The target is a PaaI family thioesterase from Actinomycetota. The site lies across two helices, a nearby strand and several loops, including the N-terminal tail, and combines a hydrophobic patch with charged side chains.

Target sequence: MADAHRAAGDGTVPGKVAGRLAERIGLEFLELDPSRVVARIPVEGNTQPYGILHGGATAMLCETVASIGTALAVGMEKQVMGIELNVNHIGAVKEGHVTAIGMPLHVGRSTAVWDVKVHDDESRLIAAGRLTLVIREPRRDE

Starting nanobody: QVQLVESGGGLVQAGGSLRLSCAASGSISSPFMMGWYRQAPGKQRELVAAIFLNTVTEYADSVKGRFTLSRDNAKNTVYLQMNSLKPEDTAVYYCNVRLDGDYWGQGTQVTVSS

Structure prediction before any mutation:
């Protein structure tokens, strides 16, 4: 099991560590622990045509939180891939950030299920997500 | 373009120590992973130690308590301090950085005699 670590310095880890898409949406990790992953994205730059946060950006935030959480729980060298993502978008957000808190519901040998709740800067629930992920051993030819 | 330069390998008696370094030249900013793999003759390459997400360090079970990974963030360099070396640690050790793909060093031989 990987040693979990909180973000250092100014309290964030840039989303670039999780890939270019996380970087594009401005994702930042606030907590990195196998039982709890917290990350946020800004509304600015991630809006849909009416000027509110795009539901797809929120879904991407949920996906990243659960994927990284699973890797922390099972070992970062393992391949972790999402196979089902469900998100209910509950509230609109026009400014600031949204923050996702992910916690595992199940972490097995080959699958994981995560619950992800997303809140705005006033702690209002704005989305609820559920992810199922598969866990595979790393490729031997690499 | 990233280039990785490894150093510190060599021949050592069992129980001894070595310190490997890997310096990254070029543009590296917040890689997914930076660390060390090794490959013994006739075996597959295996993870030895790495830092993931700039904050999470993982070790292979076979080296826990004997090897210590550290880094100098200002110089984009990681170090592998290998203590209490055993003949089964004999391998070519490769530096690896994962950043939108993999970058590998040329490898440095570590030989532990009994």
């Amino acid at each position: 099991m990987a040693d979990a670590h909180r973000a250092a310095g100014d309290g964030t880890v840039p989303g670039k560590v999780a890939g270019r898409l996380a970087e594009r949406i401005g994702l930042e990790f606030l907590e990195l622990d196998p039982s709890r992953v917290v990350a946020r994205i800004p509304v600015e730059g991630n809006t849909q045509p009416y000027g509110i946060l795009h539901g797809g950006a929120t879904a991407m935030l949920c996906e990243t939180v659960a994927s990284i959480g699973t890797a922390l729980a099972v070992g970062m060298e393992k391949q972790v891939m999402g196979i089902e993502l469900n998100v209910n978008h509950i509230g609109a957000v026009k400014e600031g950030h949204v923050t996702a808190i992910g916690m595992p519901l199940h972490v097995g040998r080959s699958t994981a299920v995560w619950d992800v709740k997303v809140h705005d800067d006033e702690s209002r629930l704005i989305a609820a997500g559920r992810l199922t992920l598969v866990i595979r051993e790393p490729r031997r030819d690499e | 373009q990233v280039q990785l330069v490894e150093s510190g390998g060599g021949l050592v008696q069992a129980g001894g120590s070595l310190r490997l370094s890997c310096a990254a030249s070029g543009s590296i900013s917040s890689p997914f992973m930076m660390g060390w793999y090794r490959q013994a003759p006739g075996k597959q390459r295996e993870l030895v130690a790495a830092i993931f997400l700039n904050t999470v360090t993982e070790y292979a079970d076979s080296v826990k308590g004997r090897f210590t990974l550290s880094r100098d963030n200002a110089k984009n360099t990681v170090y592998l301090q290998m203590n209490s070396l055993k003949p089964e640690d004999t391998a070519v050790y490769y530096c690896n950085v994962r950043l939108d793909g993999d970058y590998w060093g040329q490898g440095t031989q570590v030989t532990v005699s009994s």

Numbering is sequential along each chain, with no antibody scheme, and all mutations are in the binder. The structures, and whether each change helps or hurts binding, are computed predictions that no experiment has checked.

The first step is S30A+F32S+D100S. In CDR1, S30 rests against target K16 and F32 against target V17 and M76, while D100 in CDR3 forms a salt bridge with target R20. The variant is predicted to bind far worse than the start, and no reliable pose emerges. Losing the ring or the charge could be responsible, but the effects cannot be separated.

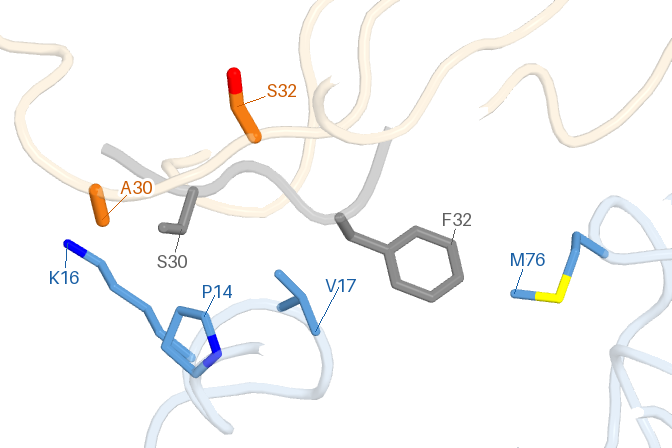
S30A+F32S overlaid on the earlier pose near target P14, K16, V17 and M76, with old side chains gray, new ones orange and target residues blue. In every panel, a dashed line is a polar contact in that particular model; the description keeps to bonds found in a majority of the models.

Next, D100V alone changes the acid paired with target R20. The predicted loss is large, and the binder cannot be placed with confidence. Valine is similar in size but uncharged, which suggests that the salt bridge is an anchor.

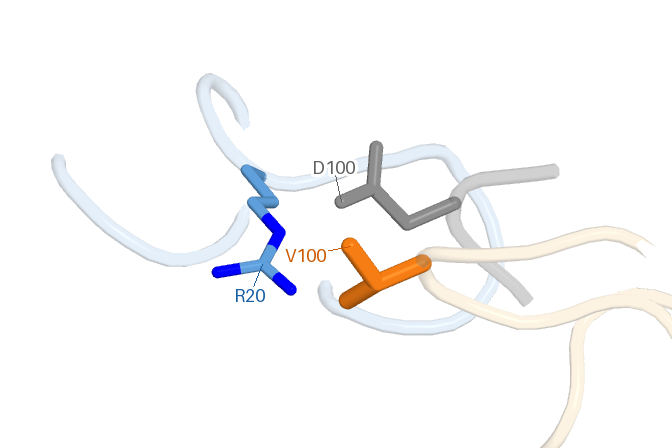
D100V overlaid on the earlier pose beside target R20.

F32M+T57S+E58M replaces the ring on target V17 and M76 and two CDR2 residues. T57 grazes target D3, and E58 lies against target A2, G75 and M76, hydrogen bonding to the M76 backbone. This variant ranks lower. M32 only brushes the ring's partners, S57 skims the target's tail, and M58 keeps target A2 and M76 but loses the hydrogen bond. Looser packing and the missing bond may both contribute.

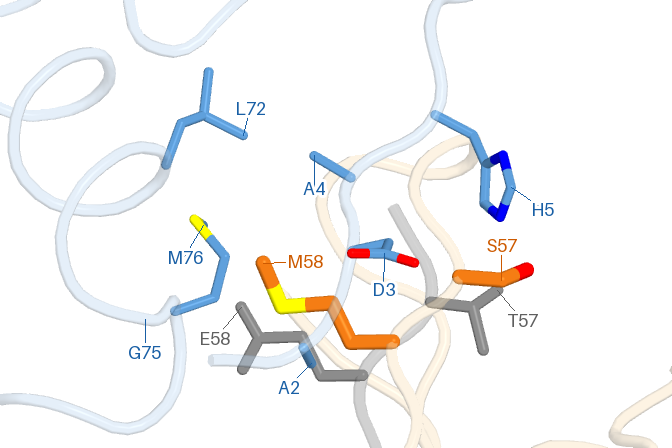
E58M+T57S with target A2 to H5, L72, G75 and M76.

In F32L+F52L+N54L, leucine replaces both rings that meet target M76, along with a CDR2 asparagine lightly touching target V17. The combination is predicted to be very harmful and yields no dependable pose. The patch may need aromatic shape as well as hydrophobicity, though N54L could equally be to blame.

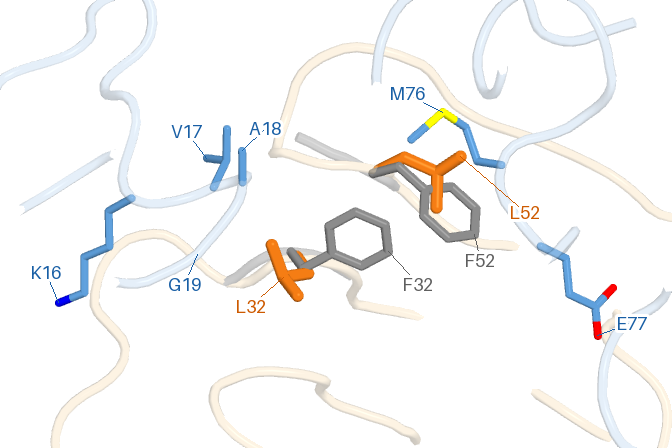
F32L+F52L overlaid on the earlier pose near target K16, V17, M76 and E77.

S29Y enlarges a CDR1 serine that just reaches target K16. It is predicted to be harmless, without a gain. The tyrosine settles against the lysine, but the extra packing apparently adds little.

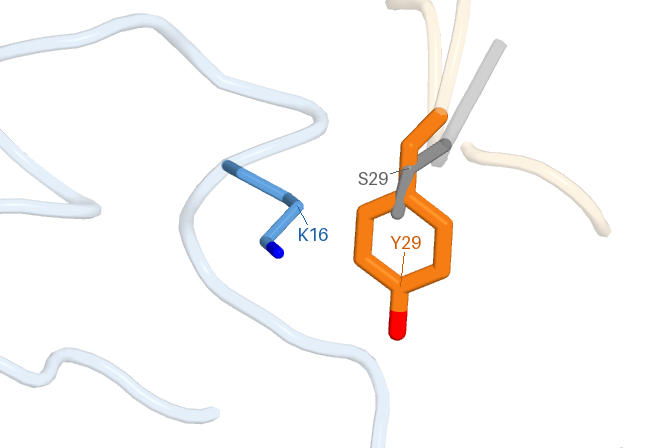
S29Y beside target K16.

S29T makes a smaller change to the same serine by target K16. The ranking hardly moves. T29 makes hydrogen bonds to that lysine, one involving backbone, while binder V56 and E58 lose their packing on target L72 and A2 respectively. These changes may cancel, and the start remains the best design so far.

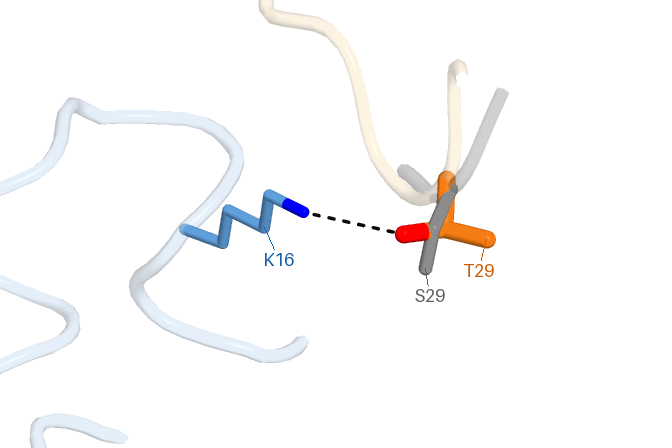
S29T beside target K16.

N54G+L99V+D100R alters the asparagine near target V17, a CDR3 leucine with no stable contact, and the acid on target R20. The variant ranks far lower, with no trustworthy pose. Repulsion between the two arginines is a plausible cause, consistent with D100V, although the other mutations may contribute.

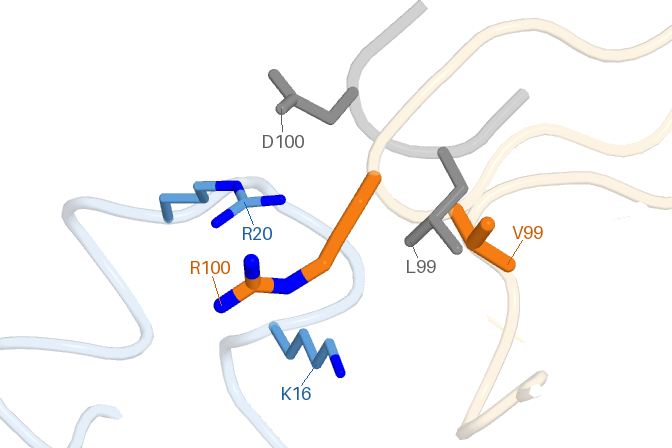
D100R+L99V overlaid on the earlier pose near target K16 and R20.

V56L lengthens a CDR2 side chain that sits against target L72. The modelled interface improves, and this becomes the best design so far. Yet L56 only grazes that leucine, and binder E58 loses both target A2 and its hydrogen bond to the target M76 backbone. The contacts do not explain the gain.

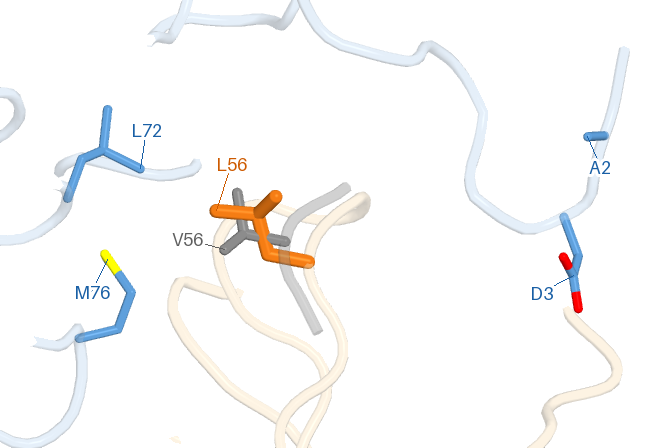
V56L with target A2, D3, L72 and M76.

On that background, S30N changes the CDR1 serine resting on target K16. Predicted binding is about the same, so it is not kept. N30 now reaches target P14 as well, and binder framework residue W104 meets target E142, apparently to little effect.

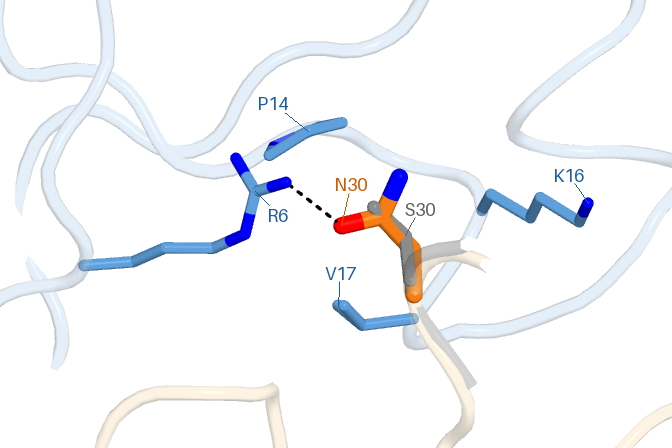
S30N with target R6, P14, K16 and V17.

S30N+N54G+T55G combines that change beside target K16 with two glycines in CDR2, where N54 brushes target V17 and T55 now lacks a steady partner. A large predicted loss follows, with no reliable pose. Since S30N alone is neutral, the glycines are the likely cause, perhaps loosening the loop that holds binder F52 and L53 on the hydrophobic patch.

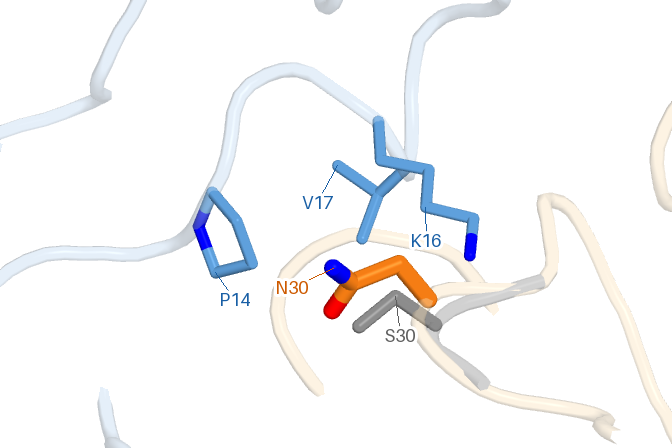
S30N overlaid on the earlier pose near target P14, K16 and V17.

T55I makes that unpartnered threonine hydrophobic. It ranks level with the best design so far and is not retained. I55 lies against target H5 and V13, but contacts with this presumably mobile tail may be worth little.

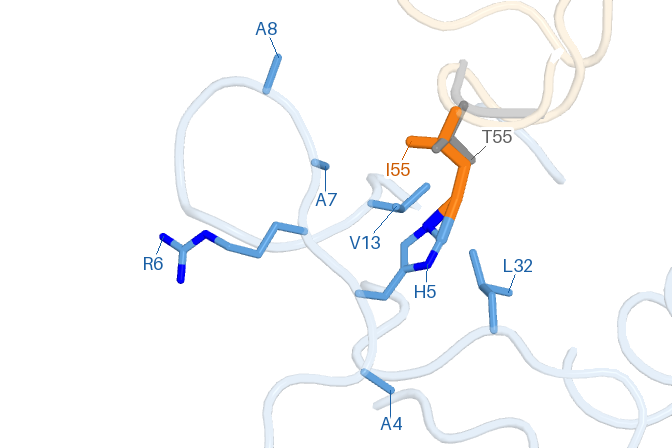
T55I with target A4 to A8, V13 and L32.

L56I shifts the branch point of the residue grazing target L72. The modelled interface neither improves nor deteriorates, and leucine stays. Isoleucine makes the same faint contact, suggesting that either shape fits.

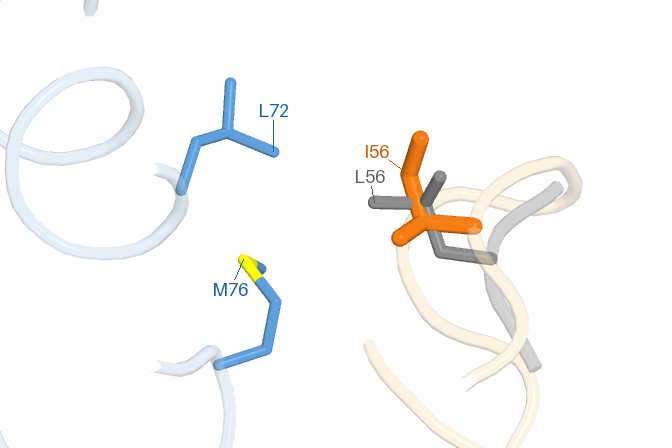
L56I with target L72 and M76.

T55D puts an acid in place of the CDR2 threonine, which still has no lasting contact. The binder is predicted to bind far worse and cannot be confidently positioned. As threonine and isoleucine both serve, the loop may prefer a beta-branched residue, or the charge may be costly to shield from water.

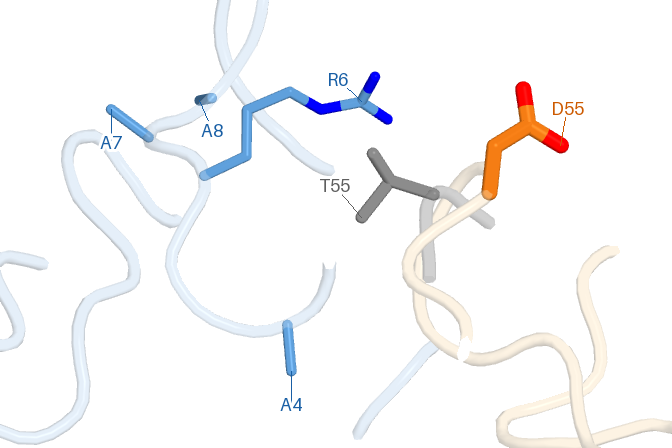
T55D overlaid on the earlier pose near target A4, R6, A7 and A8.

N54F places a ring where the CDR2 asparagine skims target V17. This is predicted to be strongly harmful. F54 touches that valine just as lightly, so the contacts offer no explanation. Asparagine may support the loop's turn, which would also fit the losses in combinations carrying leucine or glycine here.

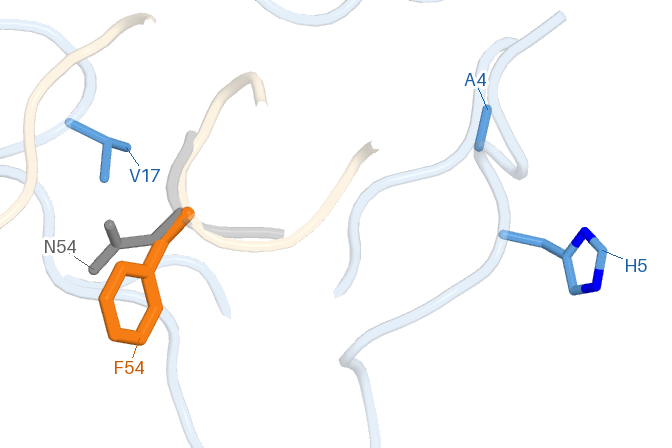
N54F with target A4, H5 and V17.

E58Q removes the charge from the CDR2 residue lying on target M76. It ranks higher and joins V56L in the best design so far. Q58 hydrogen bonds to target E77, so the amide probably turns repulsion between two acids into a favorable contact. The methionine tried earlier could not donate such a bond.

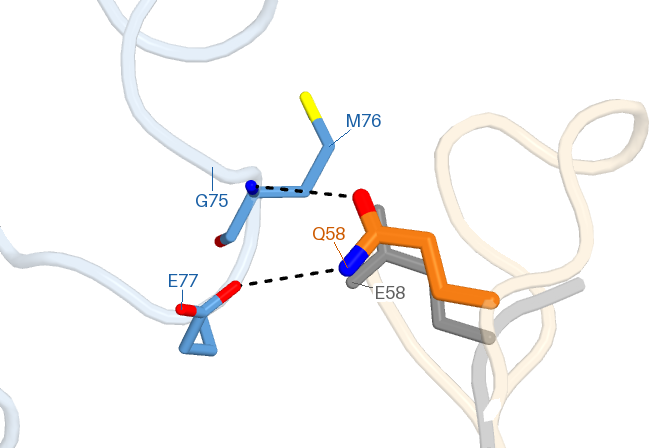
E58Q with target G75, M76 and E77.

S30N+T57I+L99N spans all three CDRs. Beforehand, S30 rests on target K16, L99 brushes it, and T57 has no steady partner. The combination is predicted to be helpful and is carried forward. N30 covers target P14 and K16, I57 grazes target A4, and N99 hydrogen bonds to target K16, which also gains a salt bridge from binder D100. This polar network is a plausible reason, but no single mutation can be credited, and S30N alone was neutral earlier.

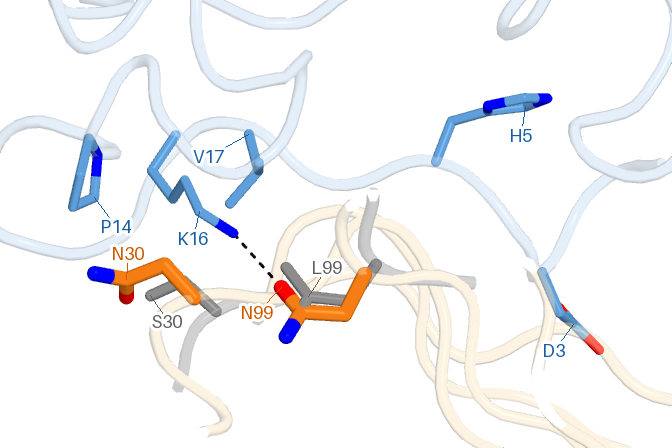
S30N+L99N with target D3, H5, P14, K16 and V17.

The best design overall is S30N+V56L+T57I+E58Q+L99N. It is predicted to bind far better than the start, with moderate confidence in the modelled interface.

Final sequence: QVQLVESGGGLVQAGGSLRLSCAASGSISNPFMMGWYRQAPGKQRELVAAIFLNTLIQYADSVKGRFTLSRDNAKNTVYLQMNSLKPEDTAVYYCNVRNDGDYWGQGTQVTVSS

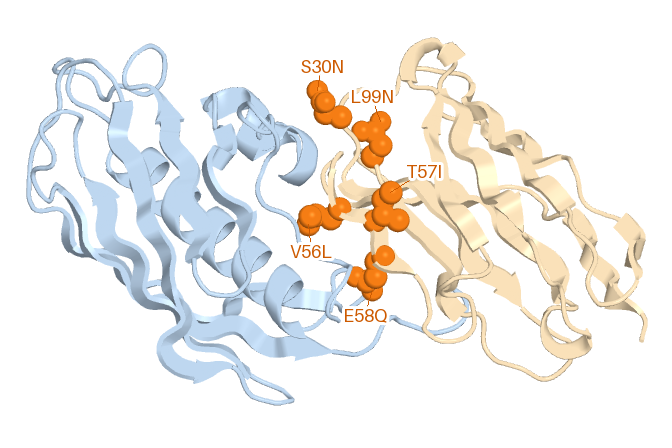
The final complex, with the target pale blue, the binder pale orange and side chains that differ from the start as orange spheres.

The predictions favor a hydrophobic center with matched polar residues around it. Binder F32, F52 and L53 together cover target V17, L32, I68 and M76, and the two rings seem worth keeping, although they were only changed in combinations. The target's K16 and R20 call for an acid at binder position 100, with asparagines at 30 and 99 fitting alongside. Near target E77, glutamine is preferred to glutamate at binder position 58, while position 56 favors leucine or isoleucine. In the binder, the predictions argue against removing or reversing the D100 charge, replacing N54, putting aspartate at 55, or making both 54 and 55 glycine. Extra contacts from positions 29 and 55 bring no predicted gain on their own.